# Shaping a nanobody against a Microbacterium quinol monooxygenase

The target is a putative quinol monooxygenase, or possibly one domain of it, from an unclassified Microbacterium. The binder is a nanobody. Every structure and every statement about binding here comes from computation, not measurement.

Target sequence: MVPIAKVVRLRVEVDNAHALDRVLHRAREAFHAEAGTLHWDVYDSDGPGERTVVELFADPDAVRQHDDSPAVATLLADLEALGVDVVAVDQFSQTSAQAKEPLINKEH

Starting nanobody: QVQLVETGGGLVQPGGSLRLSCTASGFTFGSRSMTWYRQAPGKQRELVAVIRSADGSINYTDSVRGRFTISRDNTKNMVYLQMNSLKPEDTAVYYCNVYASASWGQGTQVTVSS

Predicted structure:
Amino acid sequence: MVPIAKVVRLRVEVDNAHALDRVLHRAREAFHAEAGTLHWDVYDSDGPGERTVVELFADPDAVRQHDDSPAVATLLADLEALGVDVVAVDQFSQTSAQAKEPLINKEH
Amino acid sequence: QVQLVETGGGLVQPGGSLRLSCTASGFTFGSRSMTWYRQAPGKQRELVAVIRSADGSINYTDSVRGRFTISRDNTKNMVYLQMNSLKPEDTAVYYCNVYASASWGQGTQVTVSS
Repeated sequence: MVPIAKVVRLRVEVDNAHALDRVLHRAREAFHAEAGTLHWDVYDSDGPGERTVVELFADPDAVRQHDDSPAVATLLADLEALGVDVVAVDQFSQTSAQAKEPLINKEH
Repeated sequence: QVQLVETGGGLVQPGGSLRLSCTASGFTFGSRSMTWYRQAPGKQRELVAVIRSADGSINYTDSVRGRFTISRDNTKNMVYLQMNSLKPEDTAVYYCNVYASASWGQGTQVTVSS
């Protein structure tokens, strides 16, 4: 089992930043109910209309289940309706030296 | 299984043109918004263009607006990027993707050099 991190950078017109925050907060509640989603939280970025989402999943199967969920489909529709640009999407596997003793543990 | 295959890259002189193609398979694509990204050596992957499925609207990053054109053919499951007036700073590996997906193909190399 190799944990997977995903980092997503979002940009929206500043007038829509509050609406984006509401959408992301609702999505966060849904994703934290997913057993394989260990972390899904929103962070400020460099600009007032920019947000970074940091996601941590237990393994590649957890990523696939998350990506295929109705909650993701809802989130994507809401992001498109707000005109959100997905500036970057990057995915990383945890290094083998650290995979045996995770710092964040939702009980594997 | 979703597969995205980018083609059409190559070596071109400044001011030249290239047309990139993206073949999508393994899903029903007509209702999905599609994107192009690029990654230059030593830099983060950046958004280039998006074409939305809902209303067909198109957006470009500022550095390519007026020079690049995204388009799609839903009957062939294909997305295109027409790149005109190419500059050395356009040198990158170009990737197509489904909106917000972290699943990447191999990309296609575009090199703009005299």

Residues are numbered sequentially along each chain, without an antibody numbering scheme.

The starting design lies across target strands and a neighboring helix. In CDR3, Y99 rests on the target's L79, E80 and V86 and hydrogen-bonds to the V84 backbone, while A102 sits against K6. In CDR1, S33 hydrogen-bonds to target E80. The framework also takes part: Y37 bonds to the target backbone at V86, L47 leans on D85, and W104 both covers V89 and bonds to its backbone.

Each design is built on, and compared with, the best one so far, called the baseline. The starting nanobody is the first baseline.

## 1. R52→V

The binder's R52, in CDR2, only grazes target E80. With valine there, computed binding goes down sharply, and no reliable pose emerges. So faint a contact does not explain the loss, though arginine's reach and positive charge may suit this acidic surface.

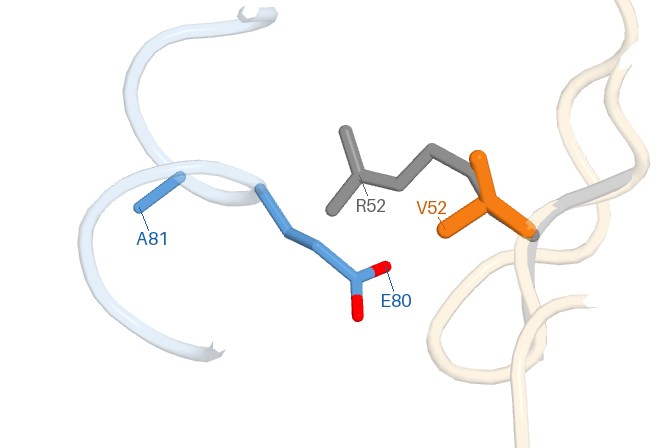
R52→V laid onto the baseline pose near target E80 and A81, with the old side chain gray, the new one orange and target residues blue. In every panel, a dashed line is a polar contact in that particular model; the text counts only contacts that most of the models share.

## 2. A100→Y/S101→D

Both positions are in CDR3. A100 lightly brushes target L76, V86 and V89, and S101 just reaches V89. Computed binding goes up by a large margin, and this design becomes the baseline.

Y100 nestles among the target's V8, L10, L76, L79 and V86 and hydrogen-bonds to E55. D101 stays peripheral, while framework R45 gains a salt bridge to target D90. The ring probably fills a hydrophobic pocket between helix and strands that alanine leaves empty, but the pair shares the credit.

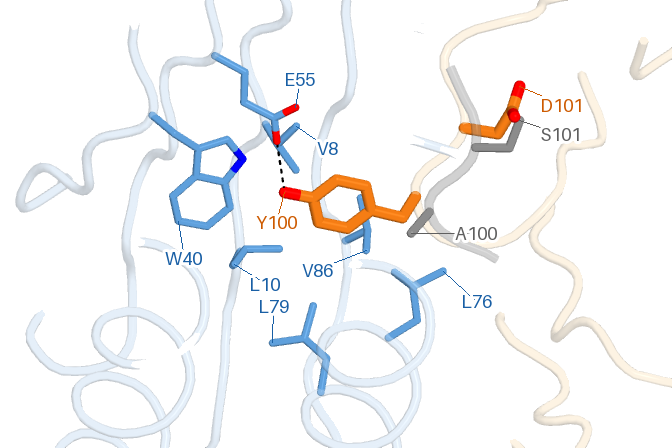
A100→Y/S101→D with target V8, L10, W40, E55, L76, L79 and V86.

## 3. R32→Y/S33→E

In CDR1, R32 skims target L76 and S33 hydrogen-bonds to E80. The pair sends computed binding far down, leaving no dependable pose. A glutamate at 33 would face another carboxylate in E80, a plausible cause, although losing the arginine may also matter.

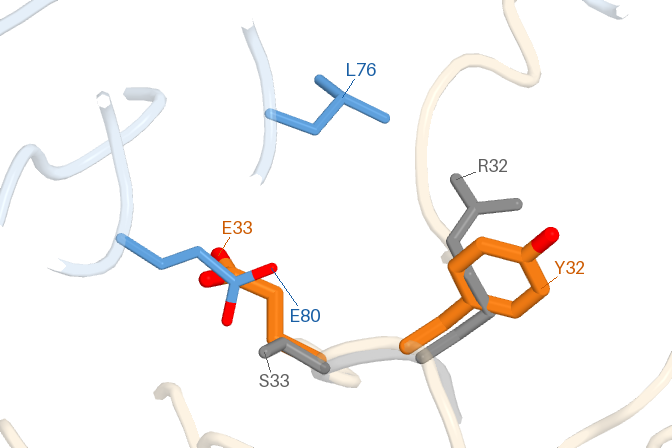
R32→Y/S33→E laid onto the baseline pose beside target L76 and E80.

## 4. Y99→F/Y100→F

Both CDR3 tyrosines lose their hydroxyls, which bond to the target's V84 backbone (from Y99) and to E55 (from Y100). Computed binding goes down.

The rings keep their packing, and F99 extends to L76 and V84, but both hydrogen bonds disappear. The binder's S53 and S33 backbone gain bonds to E80, while L47 leaves D85. At least one hydroxyl seems useful, but this design cannot say which.

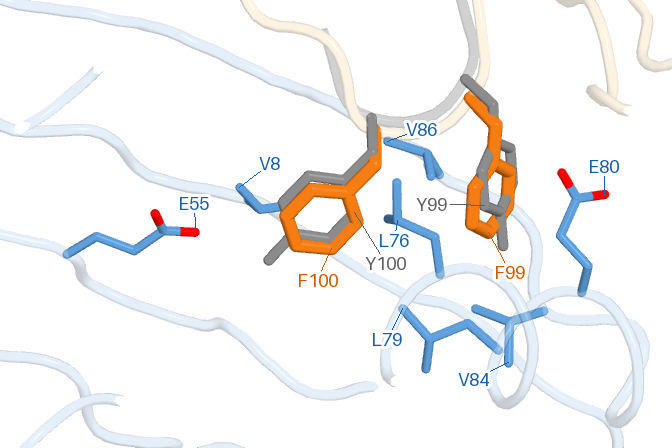
Y99→F/Y100→F among target V8, E55, L76, L79, E80, V84 and V86.

## 5. R52→V/D101→E

In the present baseline, R52 forms a salt bridge with target D85, lies against G83 and bonds to the backbone of G83 and V84. D101 hardly reaches V89. The result is a steep drop in computed binding.

V52 merely rests on E80, and E101 comes close to the like-charged target D67. Lost polar contacts and new repulsion could both contribute.

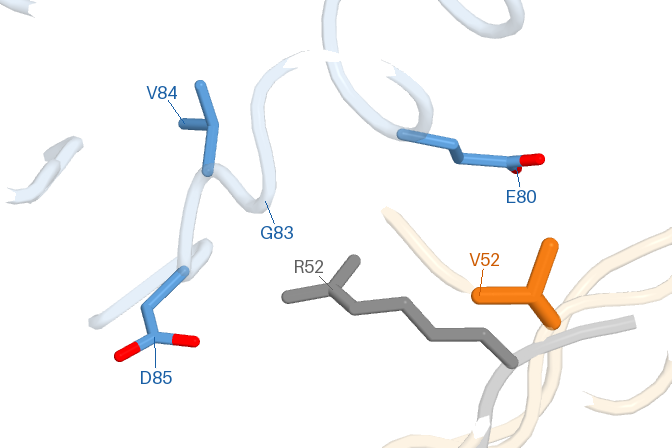
R52→V with target E80, G83, V84 and D85.

## 6. R52→N/S53→G

This design replaces R52, with its links to target G83, V84 and D85, and its neighbor S53, which grazes E80. Computed binding goes down a long way.

The nanobody shifts position. N52 hydrogen-bonds to E80, and G53 holds no consistent contact. A short, neutral amide probably cannot stand in for arginine, and glycine may also loosen the loop.

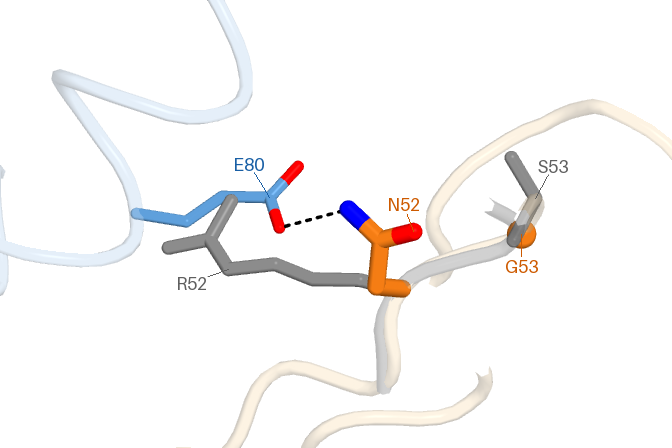
R52→N/S53→G near target E80, with the old binder laid onto the new pose.

## 7. Y99→F

Here only Y99 changes, a residue that rests on target L79, E80 and V86 and bonds to the V84 backbone. Computed binding goes up, making this the new baseline.

F99 gives up that bond but adds packing on L76. S53 and the S33 backbone gain hydrogen bonds to E80, and L47 leaves D85. A plain ring may settle better against the helix. Since design 4 differs only by Y100→F, its decline points to the value of the Y100 hydroxyl, likely through the bond to E55.

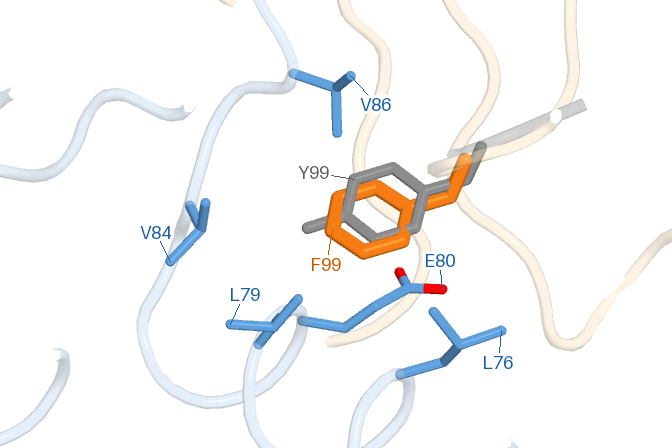
Y99→F against target L76, L79, E80, V84 and V86.

## 8. F99→L/D101→S

F99 covers target L76, L79, E80 and V86, whereas D101 only brushes V89. Computed binding falls heavily, and the pose becomes uncertain. Leucine may be too small to replace the flat ring, though the two substitutions are not separated here.

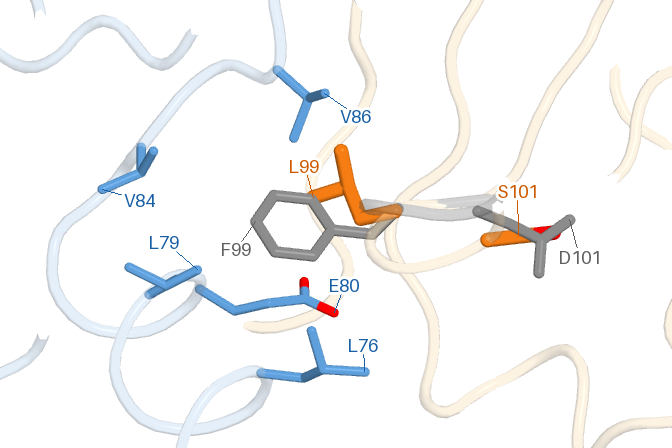
F99→L/D101→S laid onto the baseline pose, with target L76, L79, E80, V84 and V86.

## 9. N59→P

N59, in CDR2, hydrogen-bonds to target D85. Proline brings computed binding down.

P59 has no lasting target contact. L47 returns to D85, but the S33 backbone loses its bond to E80. Proline seems to remove a contact without offering another, and its rigid ring may distort the local backbone.

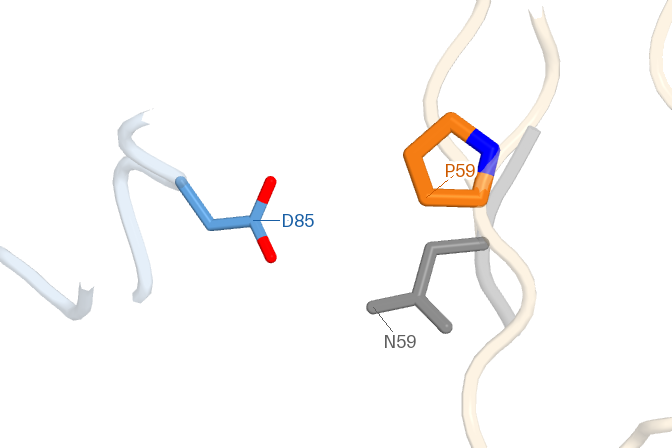
N59→P beside target D85.

## 10. V50→I

V50, also in CDR2, sits just within reach of target D85. With the extra carbon of isoleucine, computed binding goes down.

I50 touches D85 no more firmly. L47 regains D85 and R52 bonds to the V84 backbone, but S53 and the S33 backbone let go of E80. The added bulk may nudge the nanobody away from the helix.

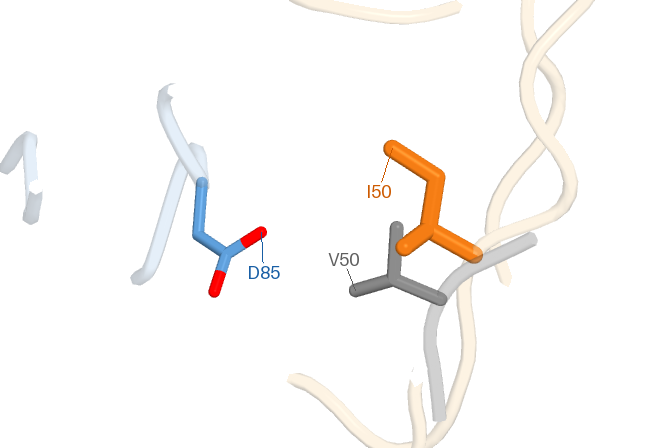
V50→I beside target D85.

## 11. S33→K

S33 holds target E80 through both its side chain and its backbone. Lysine produces a large fall in computed binding, with no trustworthy pose. A positive charge looks attractive next to glutamate, but this spot probably has room only for a short side chain.

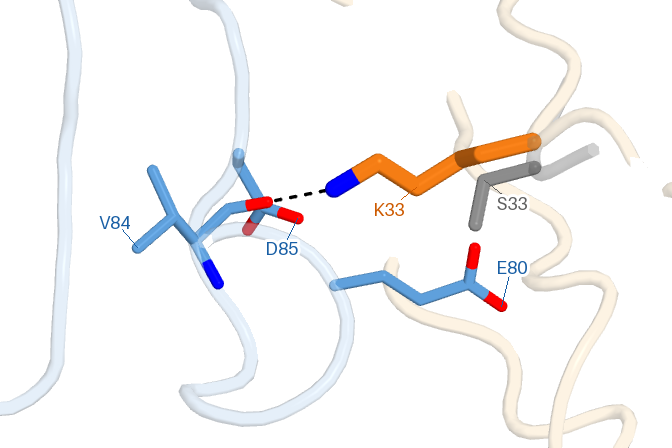
S33→K near target E80, V84 and D85.

## 12. R52→H/Y100→R

R52 lies on target G83 and pairs with D85, while Y100 fills the hydrophobic pocket and bonds to E55. Computed binding goes far down, and no pose is convincing. Histidine is shorter than arginine and mostly uncharged, and R100 would bury a charge among leucines and valines. Either could be responsible.

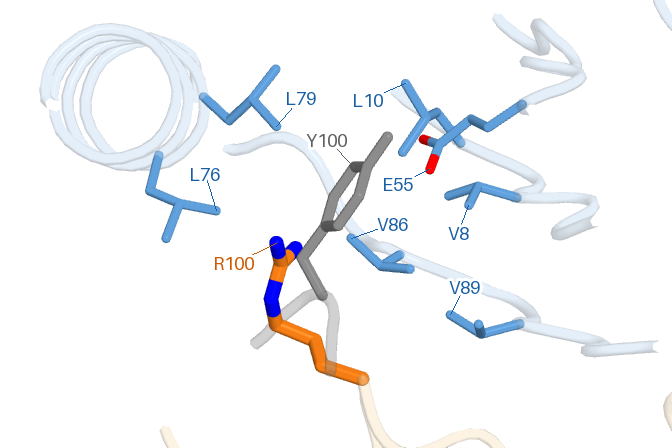
Y100→R among target V8, L10, E55, L76, L79, V86 and V89.

## 13. S53→P/F99→L

S53 hydrogen-bonds to target E80, and F99 lies against L76, L79, E80 and V86. Down goes computed binding, by a wide margin, without a settled pose. Proline cannot donate the hydrogen bond and leucine offers less surface, so both substitutions may weaken the hold on the helix.

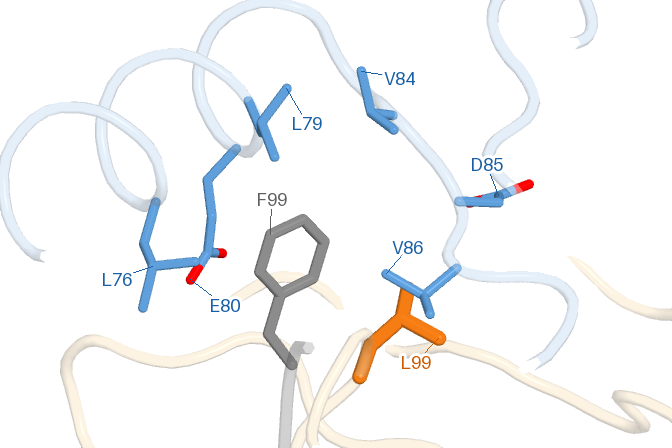
F99→L laid onto the baseline pose, with target L76, L79, E80, V84, D85 and V86.

## 14. D101→G

D101 makes only glancing contact with target V89. Computed binding drops sharply with glycine, and the pose is unresolved. The contacts do not account for this. Glycine may make CDR3 too flexible to present F99 and Y100 together.

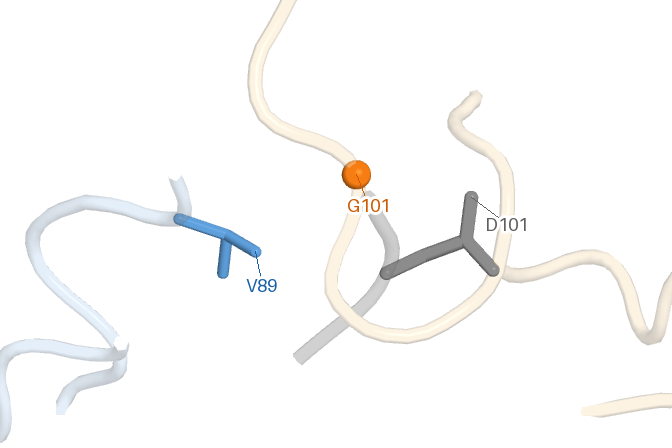
D101→G near target V89.

## 15. A54→L/Y100→W

A54, in CDR2, grazes target E80, and Y100 occupies the pocket beside E55. The larger side chains take computed binding down substantially.

L54 rests on target A81. W100 still bonds to E55 and reaches W40 and V53, but loses V86. Tryptophan may be too bulky to seat well, or L54 may disturb the fit. New contacts alone do not guarantee a better prediction.

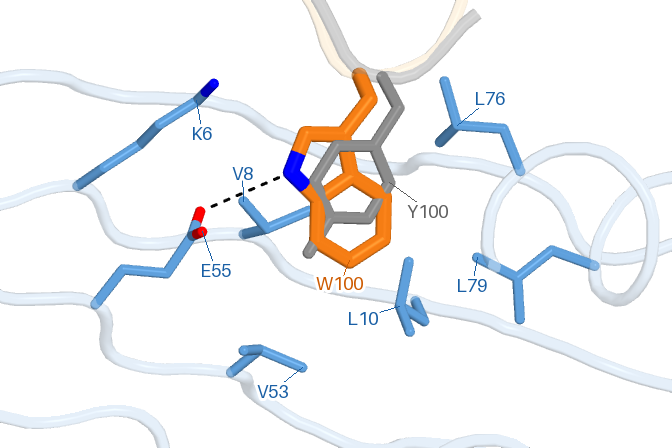
Y100→W among target K6, V8, L10, V53, E55, L76 and L79.

## 16. R52→K/F99→L

R52 meets target G83 and D85, and F99 spans the helix and V86. Computed binding goes down steeply, with no credible pose. Lysine keeps the charge but lacks arginine's broad hydrogen-bonding head. F99→L recurs from designs 8 and 13, making it a suspect, though it never appears alone.

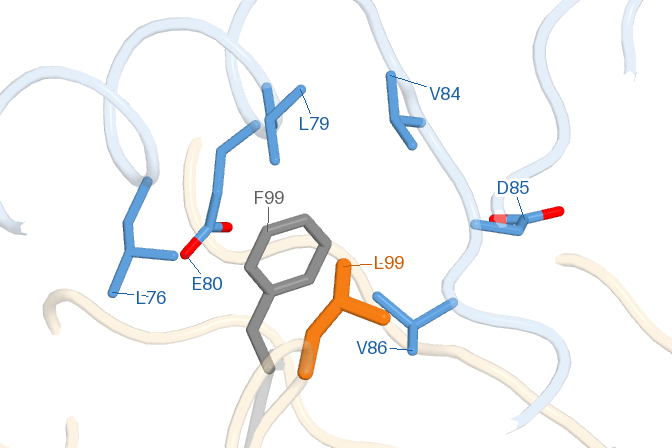
F99→L laid onto the baseline pose, facing target L76, L79, E80, V84, D85 and V86.

## 17. S33→D/Y100→T

S33 bonds to target E80, and Y100 sits in the pocket bonded to E55. Computed binding suffers a large decline, and the nanobody finds no clear pose. Aspartate would probably repel E80, while threonine would leave most of the pocket empty.

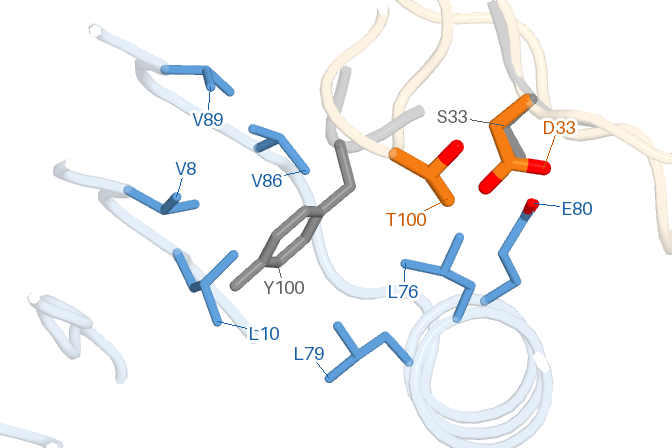
S33→D/Y100→T laid onto the baseline pose, with target V8, L10, L76, L79, E80, V86 and V89.

## 18. R32→M/D101→E

R32 now forms a salt bridge with target E80, and D101 remains at the fringe near V89. Together the substitutions push computed binding far down, and the pose is in doubt. Methionine cannot make the salt bridge, and E101 might approach target D67, as in design 5.

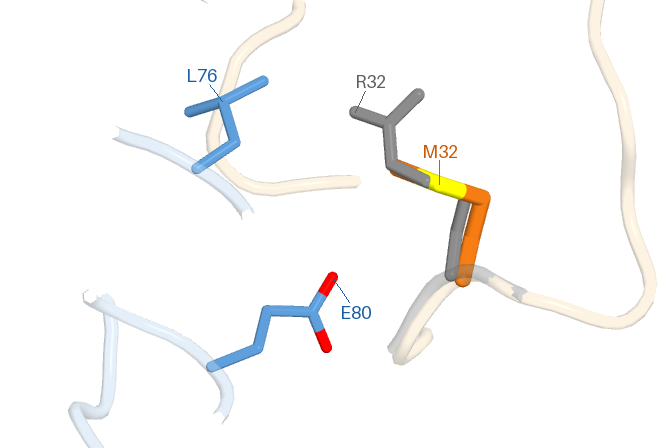
R32→M laid onto the baseline pose beside target L76 and E80.

## 19. N59→F/D101→S

N59 hydrogen-bonds to target D85, and D101 lightly touches V89. Computed binding goes up, and both substitutions enter the baseline.

F59 trades the D85 bond for packing on target R11, where an aromatic ring can lie well against arginine. S101 still just brushes V89. The new packing may explain the gain, but removing a negative charge could also help. Aspartate at 101 is evidently dispensable here.

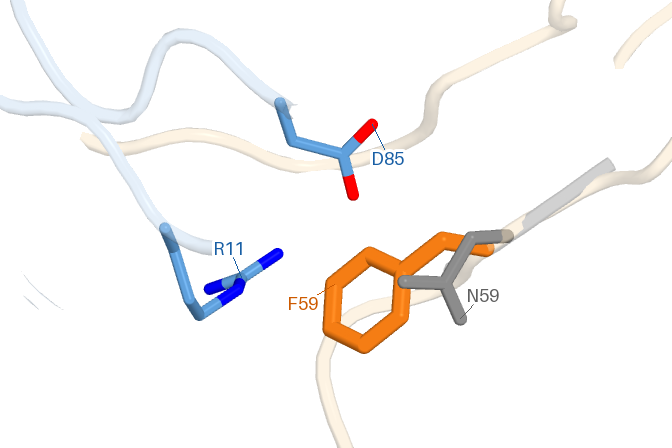
N59→F with target R11 and D85.

## The resulting nanobody

Design 19 is the best overall, with a confidently modelled interface and computed binding far above the start. It carries N59→F/Y99→F/A100→Y, and position 101 is back to its original serine.

Final sequence: QVQLVETGGGLVQPGGSLRLSCTASGFTFGSRSMTWYRQAPGKQRELVAVIRSADGSIFYTDSVRGRFTISRDNTKNMVYLQMNSLKPEDTAVYYCNVFYSASWGQGTQVTVSS

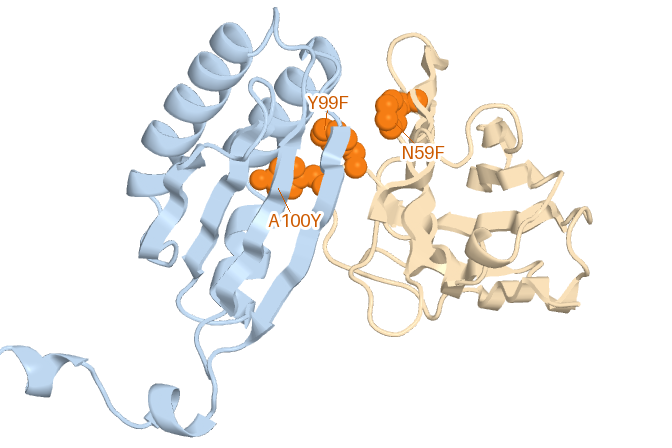
The whole final complex, with the target pale blue, the binder pale orange and side chains that differ from the start as orange spheres.

## What this target wants

The predictions favor two aromatic residues in CDR3. At binder position 100, tyrosine fills the pocket of target V8, L10, L76, L79 and V86 and offers a hydroxyl to E55. At 99, phenylalanine suits the face of the helix.

Around this core, they favor positive and small polar partners for the target's acids: R32, S33 and S53 for E80, R52 for D85, and R45 for D90. A compact V50 sits on D85, and F59, supported only alongside S101, covers R11. Binder Y37 bonds to the V86 backbone, A102 meets K6 and Q91, and W104 rests on V89.

The clearest things to avoid are valine at 52, lysine at 33, isoleucine at 50, proline at 59, glycine at 101 and loss of the Y100 hydroxyl. Acids at 33, leucine at 99, glutamate at 101, and tryptophan, arginine or threonine at 100 also accompany large predicted losses, though only in paired substitutions.